Researcher: A binder for this site has to cover a greasy patch of aromatic and aliphatic side chains, mostly on helices, while accommodating the polar and charged groups around it. The target is the BRCT domain of the Pescadillo homolog from Laccaria bicolor.

Its sequence is: LSTSLFSPYTFFLSREVSRPIFEFMVRSFGGKIGWSASFGSGSPFEETDETITHVIIDRPLVGREESPSQRELRLRRKYVQPQWIVDCINSGKILLEGPYGQ

The starting minibinder, 85 residues long, is: SREEGLKELEEYAEEAVKLVMERAPTEERYKLRDAFLNAFSMISNLKKKKTLFRHFVESAIEIIREKGLDEGLIGVLEYYKEQVQ

Computed backbone of the complex, before any changes:
């Protein structure tokens, strides 16, 4: 069953991504999902969580101030457009992240 | 036929949303309804496999219960879940 498609993955949503839509998609297929507390309540983890594997963004990362620890987390994670989630579900498999990067 | 069965499944999901709109006037219910419809419309695989549709609806019910929302929306989704075997 493809219902565990995202079970290895922990997603963090950027502010511009529709939280309720992607909450339904990610959780329906076994993934964990969170968001910044400044964006809304109810997130099960913080942006600093080391288990985050993918950050979902819909705009390029622009020159923002980063602490050394923030940079380290950023370099460990995959940054993909939300379409990656949709296309993985529709193909029934985990697609390469690179084409969905910035 | 299979294609008519898939069309019928999509019609059931859209009818479920219409019933939710009729019963759930609060702004929070509109947001969840819209999110469910948008997610469903983006995922073509749900339209092809009844077991995935049923699973997606079950997950949606779980999420809605966590948010402490009205049983009306849950009741409609439970009904449509049972129409798909």
């Amino acid at each position: 069953l493809s219902t565990s498609l995202f079970s290895p993955y922990t997603f963090f949503l950027s502010r511009e991504v529709s939280r309720p839509i992607f909450e339904f998609m990610v959780r329906s297929f076994g993934g964990k999902i969170g968001w910044s507390a400044s964006f809304g309540s109810g997130s099960p983890f913080e942006e600093t969580d080391e288990t985050i594997t993918h950050v979902i963004i819909d705009r390029p990362l622009v020159g923002r101030e980063e602490s050394p620890s923030q940079r380290e987390l950023r370099l460990r994670r995959k940054y993909v457009q939300p379409q990656w989630i949709v296309d993985c579900i529709n193909s029934g498999k985990i697609l390469l992240e690179g084409p969905y990067g910035q | 036929s299979r294609e008519e069965g898939l069309k019928e499944l999509e019609e059931y999901a859209e009818e479920a949303v219409k019933l939710v709109m009729e019963r759930a006037p609060t702004e929070e219910r509109y947001k969840l309804r819209d999110a469910f419809l948008n997610a469903f419309s983006m995922i073509s695989n749900l339209k092809k496999k009844k077991t995935l549709f049923r699973h997606f609806v079950e997950s949606a019910i779980e999420i809605i219960r966590e948010k402490g929302l009205d049983e009306g929306l849950i009741g409609v989704l439970e009904y449509y879940k049972e129409q798909v075997q």

How do they meet?

Modeller: All structures and binding effects described here are computed, and none is measured. The binder's second and third helices cover the target's Ile21, Phe24, Met25 and Phe29, and the loop between them hydrogen-bonds to target Ile89 and Asn90. The third helix also forms salt bridges with target Glu23 and Arg27. Each variant is compared with the parent sequence, meaning the best design so far.

Researcher: What happens with leucine 32 to phenylalanine and phenylalanine 36 to proline in the binder's second helix, plus leucine 52 to proline in its third?

Modeller: Predicted affinity is far lower. In the parent sequence, Leu32 and Phe36 lie against target Phe24, and Leu52 meets target Phe29. The variant has no reliable placement on the target. Proline lacks the backbone hydrogen that helical hydrogen bonding needs, so damage to both helices is plausible, although no swap is isolated.

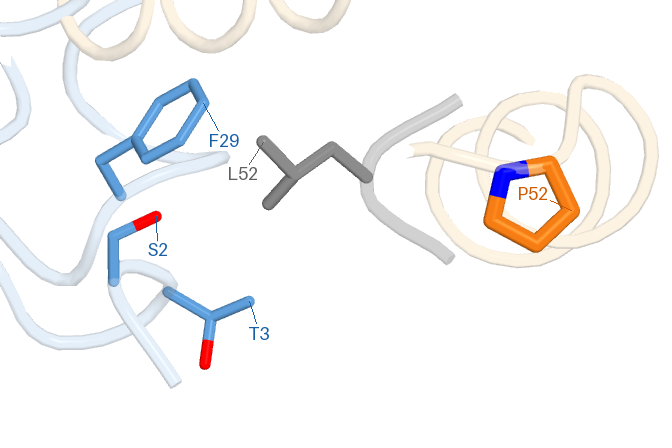
Leucine 52 to proline is overlaid on the parent pose, with the old side chain gray, the new one orange, and target Ser2, Thr3 and Phe29 blue. These views use one predicted model apiece and draw its polar contacts as dashes; some don't hold up in repeat predictions, and the text doesn't count them.

Researcher: And alanine 39 to isoleucine, in the second helix?

Modeller: That variant is expected to be a much weaker binder. The methyl group of binder Ala39 rests against target Met25, and with isoleucine no trustworthy complex emerges. I infer that there is too little room for a larger, branched side chain, however well its greasiness matches the surface.

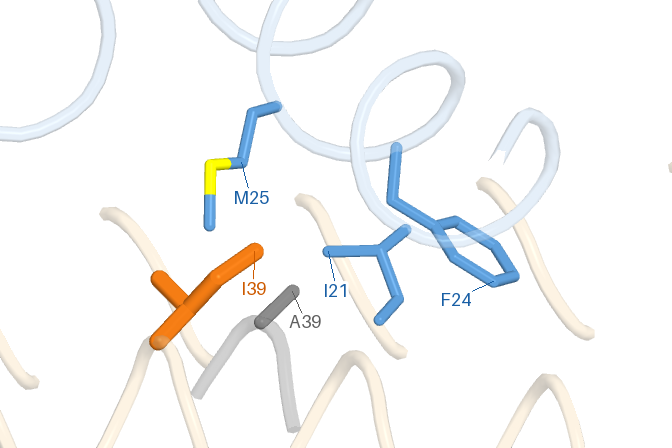
Alanine 39 to isoleucine is overlaid on the parent pose beside target Ile21, Phe24 and Met25.

Researcher: What about one swap in each helix: alanine 13 to threonine, alanine 35 to arginine and threonine 51 to isoleucine?

Modeller: Predicted affinity is far higher, and this becomes the parent sequence. Binder Thr51 has no lasting contact, whereas Ile51 reaches target Ser2, Thr3 and Phe29. Arg35 keeps alanine's contacts with target Pro20 and Phe24 but loses Ile21. Position 13 has no steady partner on the target in either form.

The pose also shifts. Binder Ile43 gains target Val86 and Asn90, and binder Lys48 gains target Phe29. Binder Met42 loses target Val86 and a hydrogen bond to Asn90, while binder Asn45 loses its bond to the target's Ile89 backbone. Better burial of Phe29 may help, but the credit belongs to the swaps together.

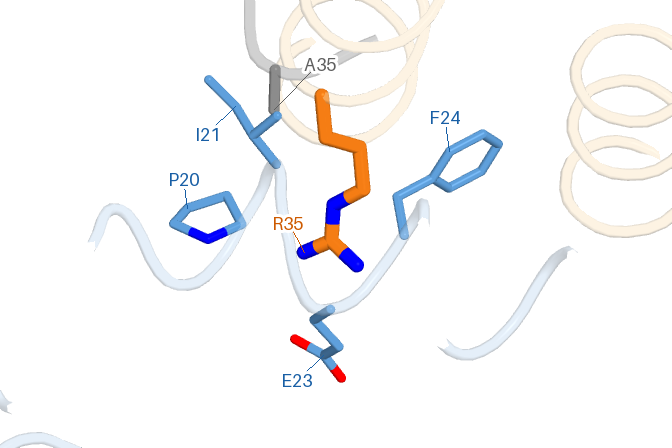
Alanine 35 to arginine appears with target Pro20, Ile21, Glu23 and Phe24.

Researcher: How does that design take methionine 42 to valine, leucine 52 to tyrosine and phenylalanine 56 to lysine?

Modeller: The combination is computed to be strongly unfavorable. Beforehand, Met42 in the binder's second helix touches target Met25. In its third, Leu52 meets target Phe24 and Phe29, and Phe56 grazes Phe24. Afterward the binding geometry is too uncertain to read. Putting a hydroxyl and a charge near aromatic rings may be costly, as may shortening the methionine.

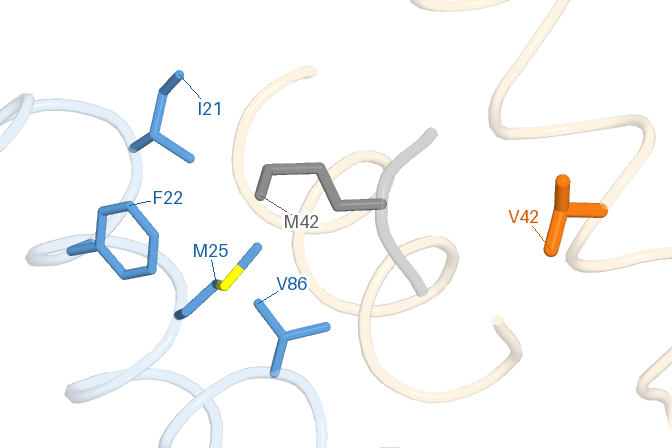
Methionine 42 to valine is superimposed on the parent pose near target Ile21, Phe22, Met25 and Val86.

Researcher: What does lysine 48 to alanine do, early in the third helix?

Modeller: It gives higher predicted affinity and is carried forward. Binder Lys48 touches target Ser2, Phe29 and Ile89 and hydrogen-bonds to the Ile89 backbone. Ala48 keeps only Phe29, so the contacts alone do not explain the gain. Perhaps immobilizing a flexible lysine and stripping water from its charge cost more than its contacts repay. Alanine also suits a helix well.

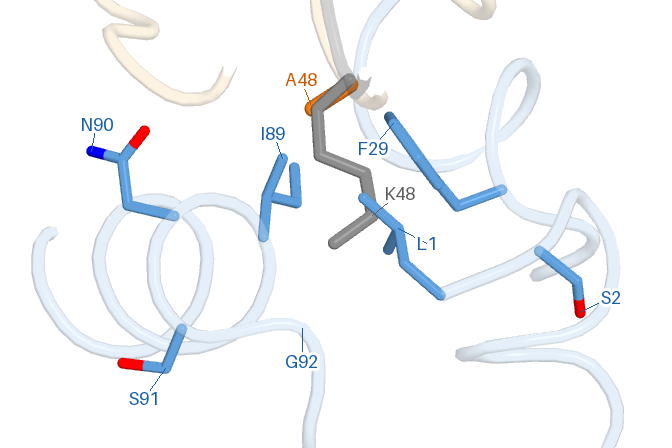
Lysine 48 to alanine is shown with target residues including Ser2, Phe29 and Ile89.

Researcher: Suppose we combine arginine 35 to alanine, alanine 48 to glutamine and isoleucine 51 to threonine.

Modeller: Predicted affinity is about the same, so the parent sequence stays. Binder Ala35 still touches target Pro20 and Phe24, without placing a positive charge near target Arg19. Gln48 adds contact with target Ile89 and a hydrogen bond to its backbone. Thr51 keeps target Phe29, loses Thr3 and hydrogen-bonds to Ser2, while binder Leu32 regains target Phe24. Evidently Arg35 and Ile51 are dispensable in this setting, though glutamine could be offsetting their loss.

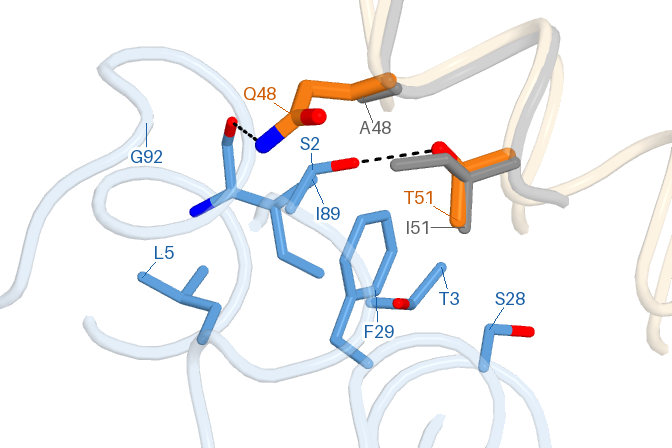
Isoleucine 51 to threonine and alanine 48 to glutamine appear near target Ser2, Thr3, Phe29 and Ile89.

Researcher: And asparagine 38 to leucine, in the second helix?

Modeller: The swap is computed to be roughly neutral and is not kept. Both side chains lean on target Ile21. Leucine is the closer chemical match, but it finds no additional partner.

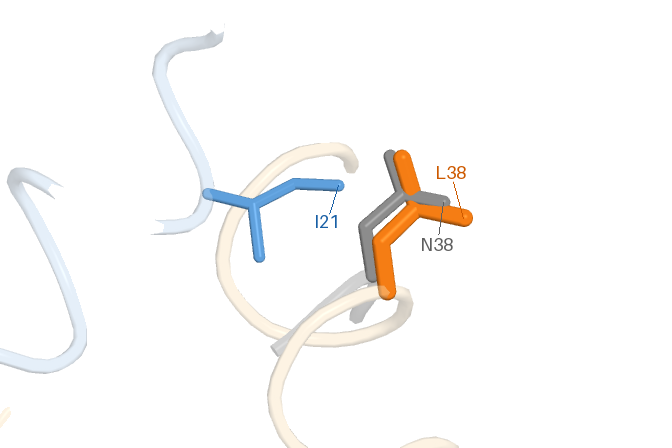
Asparagine 38 to leucine is drawn beside target Ile21.

Researcher: What about phenylalanine 56 to methionine, in the third helix?

Modeller: Expected binding hardly changes, and Phe56 stays. Either residue only brushes target Phe24, which suggests that a flexible hydrophobic chain can stand in for the ring here.

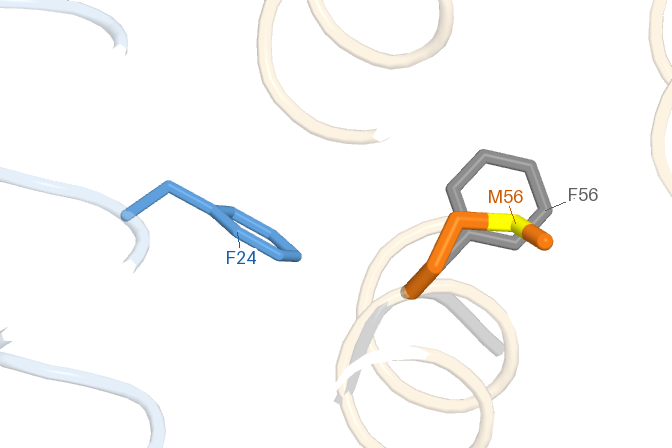
Phenylalanine 56 to methionine is drawn beside target Phe24.

Researcher: In the connecting loop, how does isoleucine 43 to leucine fare?

Modeller: Predicted affinity stays level, so isoleucine remains. Binder Ile43 touches target Met25, Val86 and Ile89, while leucine keeps only Ile89. Elsewhere, binder Leu32 gains target Phe24, binder Ile51 gains target Leu1, and binder Leu52 trades target Phe29 for Met25. This repacking may make up for what the loop loses.

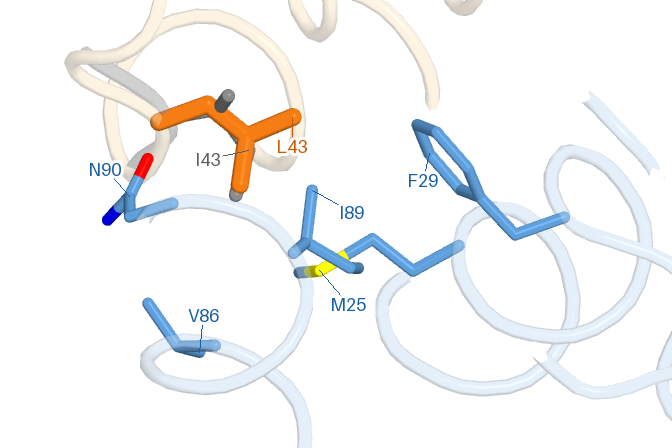
Isoleucine 43 to leucine appears among target Met25, Phe29, Val86, Ile89 and Asn90.

Researcher: What follows from asparagine 38 to aspartate, alanine 39 to leucine and, in the loop, asparagine 45 to serine?

Modeller: A much weaker binder is expected. Binder Asp38 scarcely reaches target Ile21, and Leu39 spreads beyond target Met25 onto Ile21 and Phe24. Ser45 still touches target Asn90 but lacks asparagine's hydrogen bonds to it. Leucine's extra contacts could reflect crowding, consistent with isoleucine at that position, but the lost bonds and new charge may also contribute.

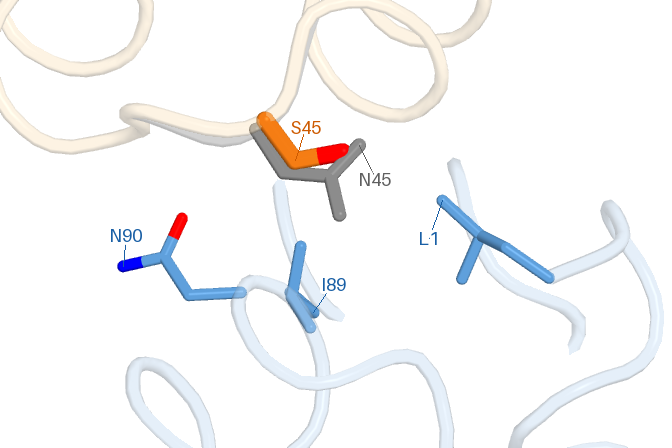
Asparagine 45 to serine is shown with target Leu1, Ile89 and Asn90.

Researcher: And histidine 55 to tyrosine, in the third helix?

Modeller: There is little change in predicted affinity, and His55 is retained. Both rings lie against target Phe24, Arg27 and Ser28, but only histidine hydrogen-bonds to Ser28. That bond seems expendable when another ring covers the same surface.

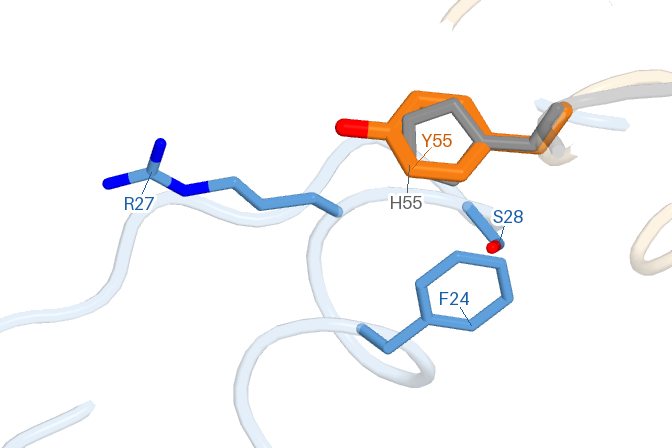
Histidine 55 to tyrosine is shown with target Phe24, Arg27 and Ser28.

Researcher: How about arginine 35 to methionine, alanine 39 to tryptophan and asparagine 45 to tyrosine?

Modeller: Together they are computed to be highly unfavorable. In the parent sequence, Arg35 meets target Pro20 and Phe24, Ala39 meets target Met25, and Asn45 bonds to target Asn90. The variant cannot be placed with any certainty. Tryptophan is a natural suspect where even isoleucine seems too large, although its share cannot be separated out.

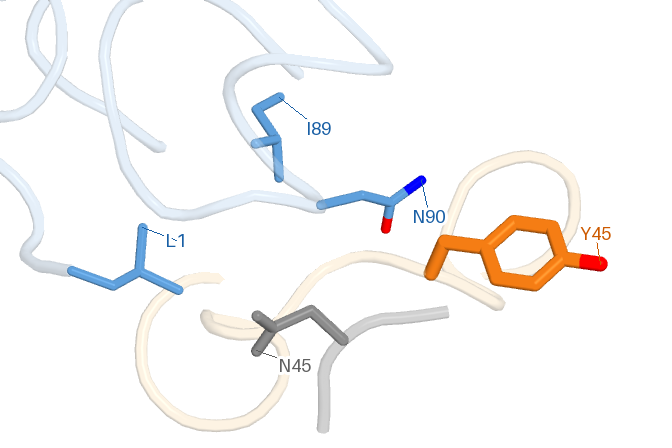
Asparagine 45 to tyrosine is overlaid on the parent pose near target Leu1, Ile89 and Asn90.

Researcher: What of asparagine 45 to leucine, phenylalanine 56 to glycine and serine 59 to phenylalanine?

Modeller: Predicted affinity is much lower, with no dependable bound structure. Leucine cannot make the side-chain hydrogen bond that binder Asn45 offers target Asn90. Binder Phe56 and Ser59 only skim target Phe24, but glycine could loosen their helix, and a new ring could crowd it. These remain possibilities.

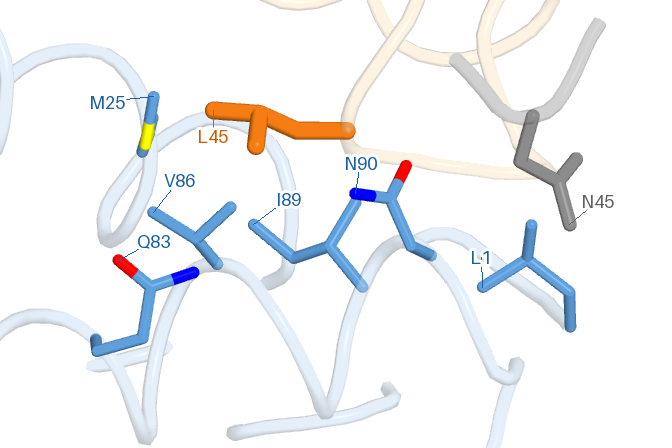
Asparagine 45 to leucine is superimposed on the parent pose near target Met25, Val86, Ile89 and Asn90.

Researcher: And leucine 52 to phenylalanine on its own?

Modeller: The variant is expected to bind about as well, so Leu52 stays. The ring keeps target Phe24 and Phe29 and adds Met25, Ser28 and Ile89. Binder Ala39 gains target Phe24, while binder Ile51 exchanges target Ser2 for Leu1 and Ser28. There appears to be room for a larger hydrophobic residue, but broader contact brings no clear predicted benefit.

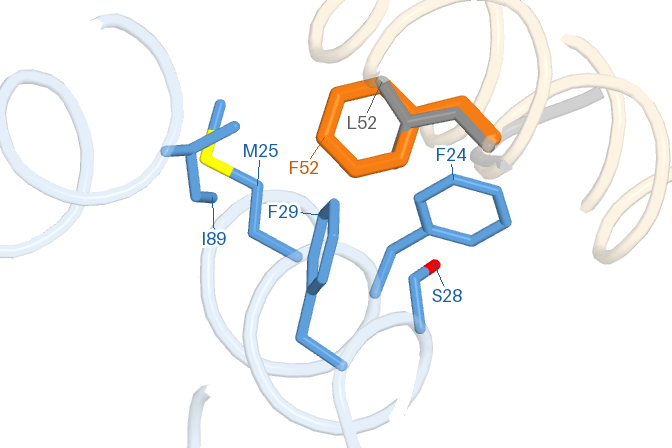
Leucine 52 to phenylalanine appears among target Phe24, Met25, Ser28, Phe29 and Ile89.

Researcher: What does methionine 42 to leucine do, at the end of the second helix?

Modeller: Computed affinity is essentially unchanged, and the swap is left behind. Methionine's contact with target Met25 gives way to glancing contacts with target Ile21, Met25, Val86 and Asn90. A hydrophobic side chain of similar size apparently suffices.

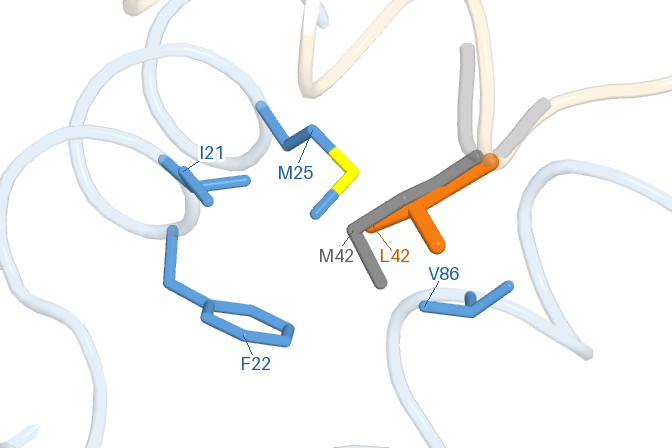
Methionine 42 to leucine is drawn with target Ile21, Phe22, Met25 and Val86.

Researcher: And phenylalanine 36 to tyrosine, in that same helix?

Modeller: It is computed to be about neutral, leaving the parent sequence as it is. Either ring rests against target Phe24, and the added hydroxyl finds no hydrogen-bonding partner on the target.

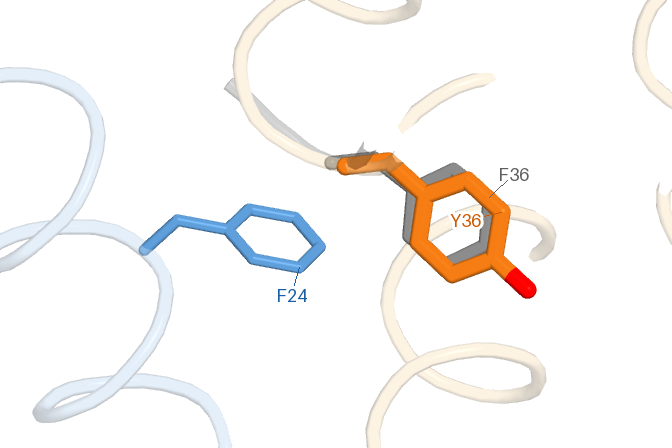
Phenylalanine 36 to tyrosine is shown beside target Phe24.

Researcher: What happens with arginine 35 to tyrosine, asparagine 38 to leucine and alanine 48 to arginine?

Modeller: This variant is expected to be a far weaker binder. Binder Tyr35 keeps target Pro20 and Phe24, and Leu38 keeps target Ile21. Arg48 leaves target Phe29 and hydrogen-bonds to the Ile89 backbone.

Elsewhere, binder Ala39 gains target Phe24, and binder Met42 gains target Val86 and a hydrogen bond to Asn90. However, binder Ile43 loses target Met25, Ile51 loses target Ser2, and Asn45 loses its bond to the target's Asn90 backbone. Leu38 is neutral alone, so suspicion falls on the other swaps or the combination. A penalty for positive charge at position 48 would fit the lysine result, but is unproven.

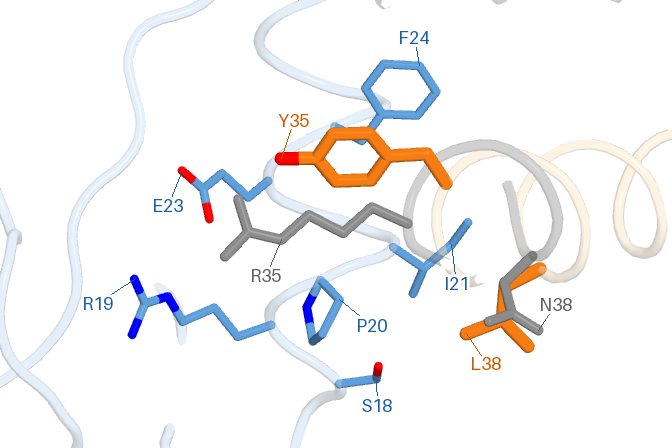
Arginine 35 to tyrosine and asparagine 38 to leucine appear near target Arg19, Pro20, Ile21 and Phe24.

Researcher: Which design comes out best overall?

Modeller: The one carrying alanine 13 to threonine, alanine 35 to arginine, threonine 51 to isoleucine and lysine 48 to alanine. Its predicted affinity is far higher than the starting design's, and its interface is modelled with confidence.

Its sequence is: SREEGLKELEEYTEEAVKLVMERAPTEERYKLRDRFLNAFSMISNLKAKKILFRHFVESAIEIIREKGLDEGLIGVLEYYKEQVQ

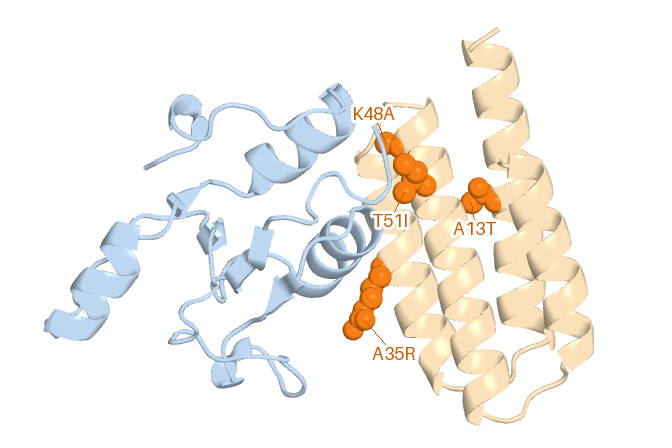
The whole final complex shows the target in pale blue and the binder in pale orange, with side chains that differ from the start as orange spheres.

Researcher: So what does this target want from a binder?

Modeller: The predictions favor a closely fitted hydrophobic face over target Phe24, Met25, Phe29 and Ile89, supplied by binder Phe36, Met42, Ile43, Ile51 and Leu52. Similar side chains are tolerated singly: tyrosine at 36, leucine at 42 or 43, and phenylalanine at 52. Either histidine or tyrosine serves at 55. Alanine is favored at binder position 39, against target Met25, and is preferred to lysine at 48, against target Phe29. The best design also keeps the hydrogen bonds from binder Ser44 and Asn45 to target Asn90, though no single swap tests their worth.

The predictions argue most directly against bulk at position 39 and lysine at 48. More tentatively, since these swaps come in groups, they discourage arginine at 48, replacing Asn45, proline or glycine in the contacting helices, and new charges against the greasy patch. Throughout, additional contacts alone are a poor guide to higher predicted affinity.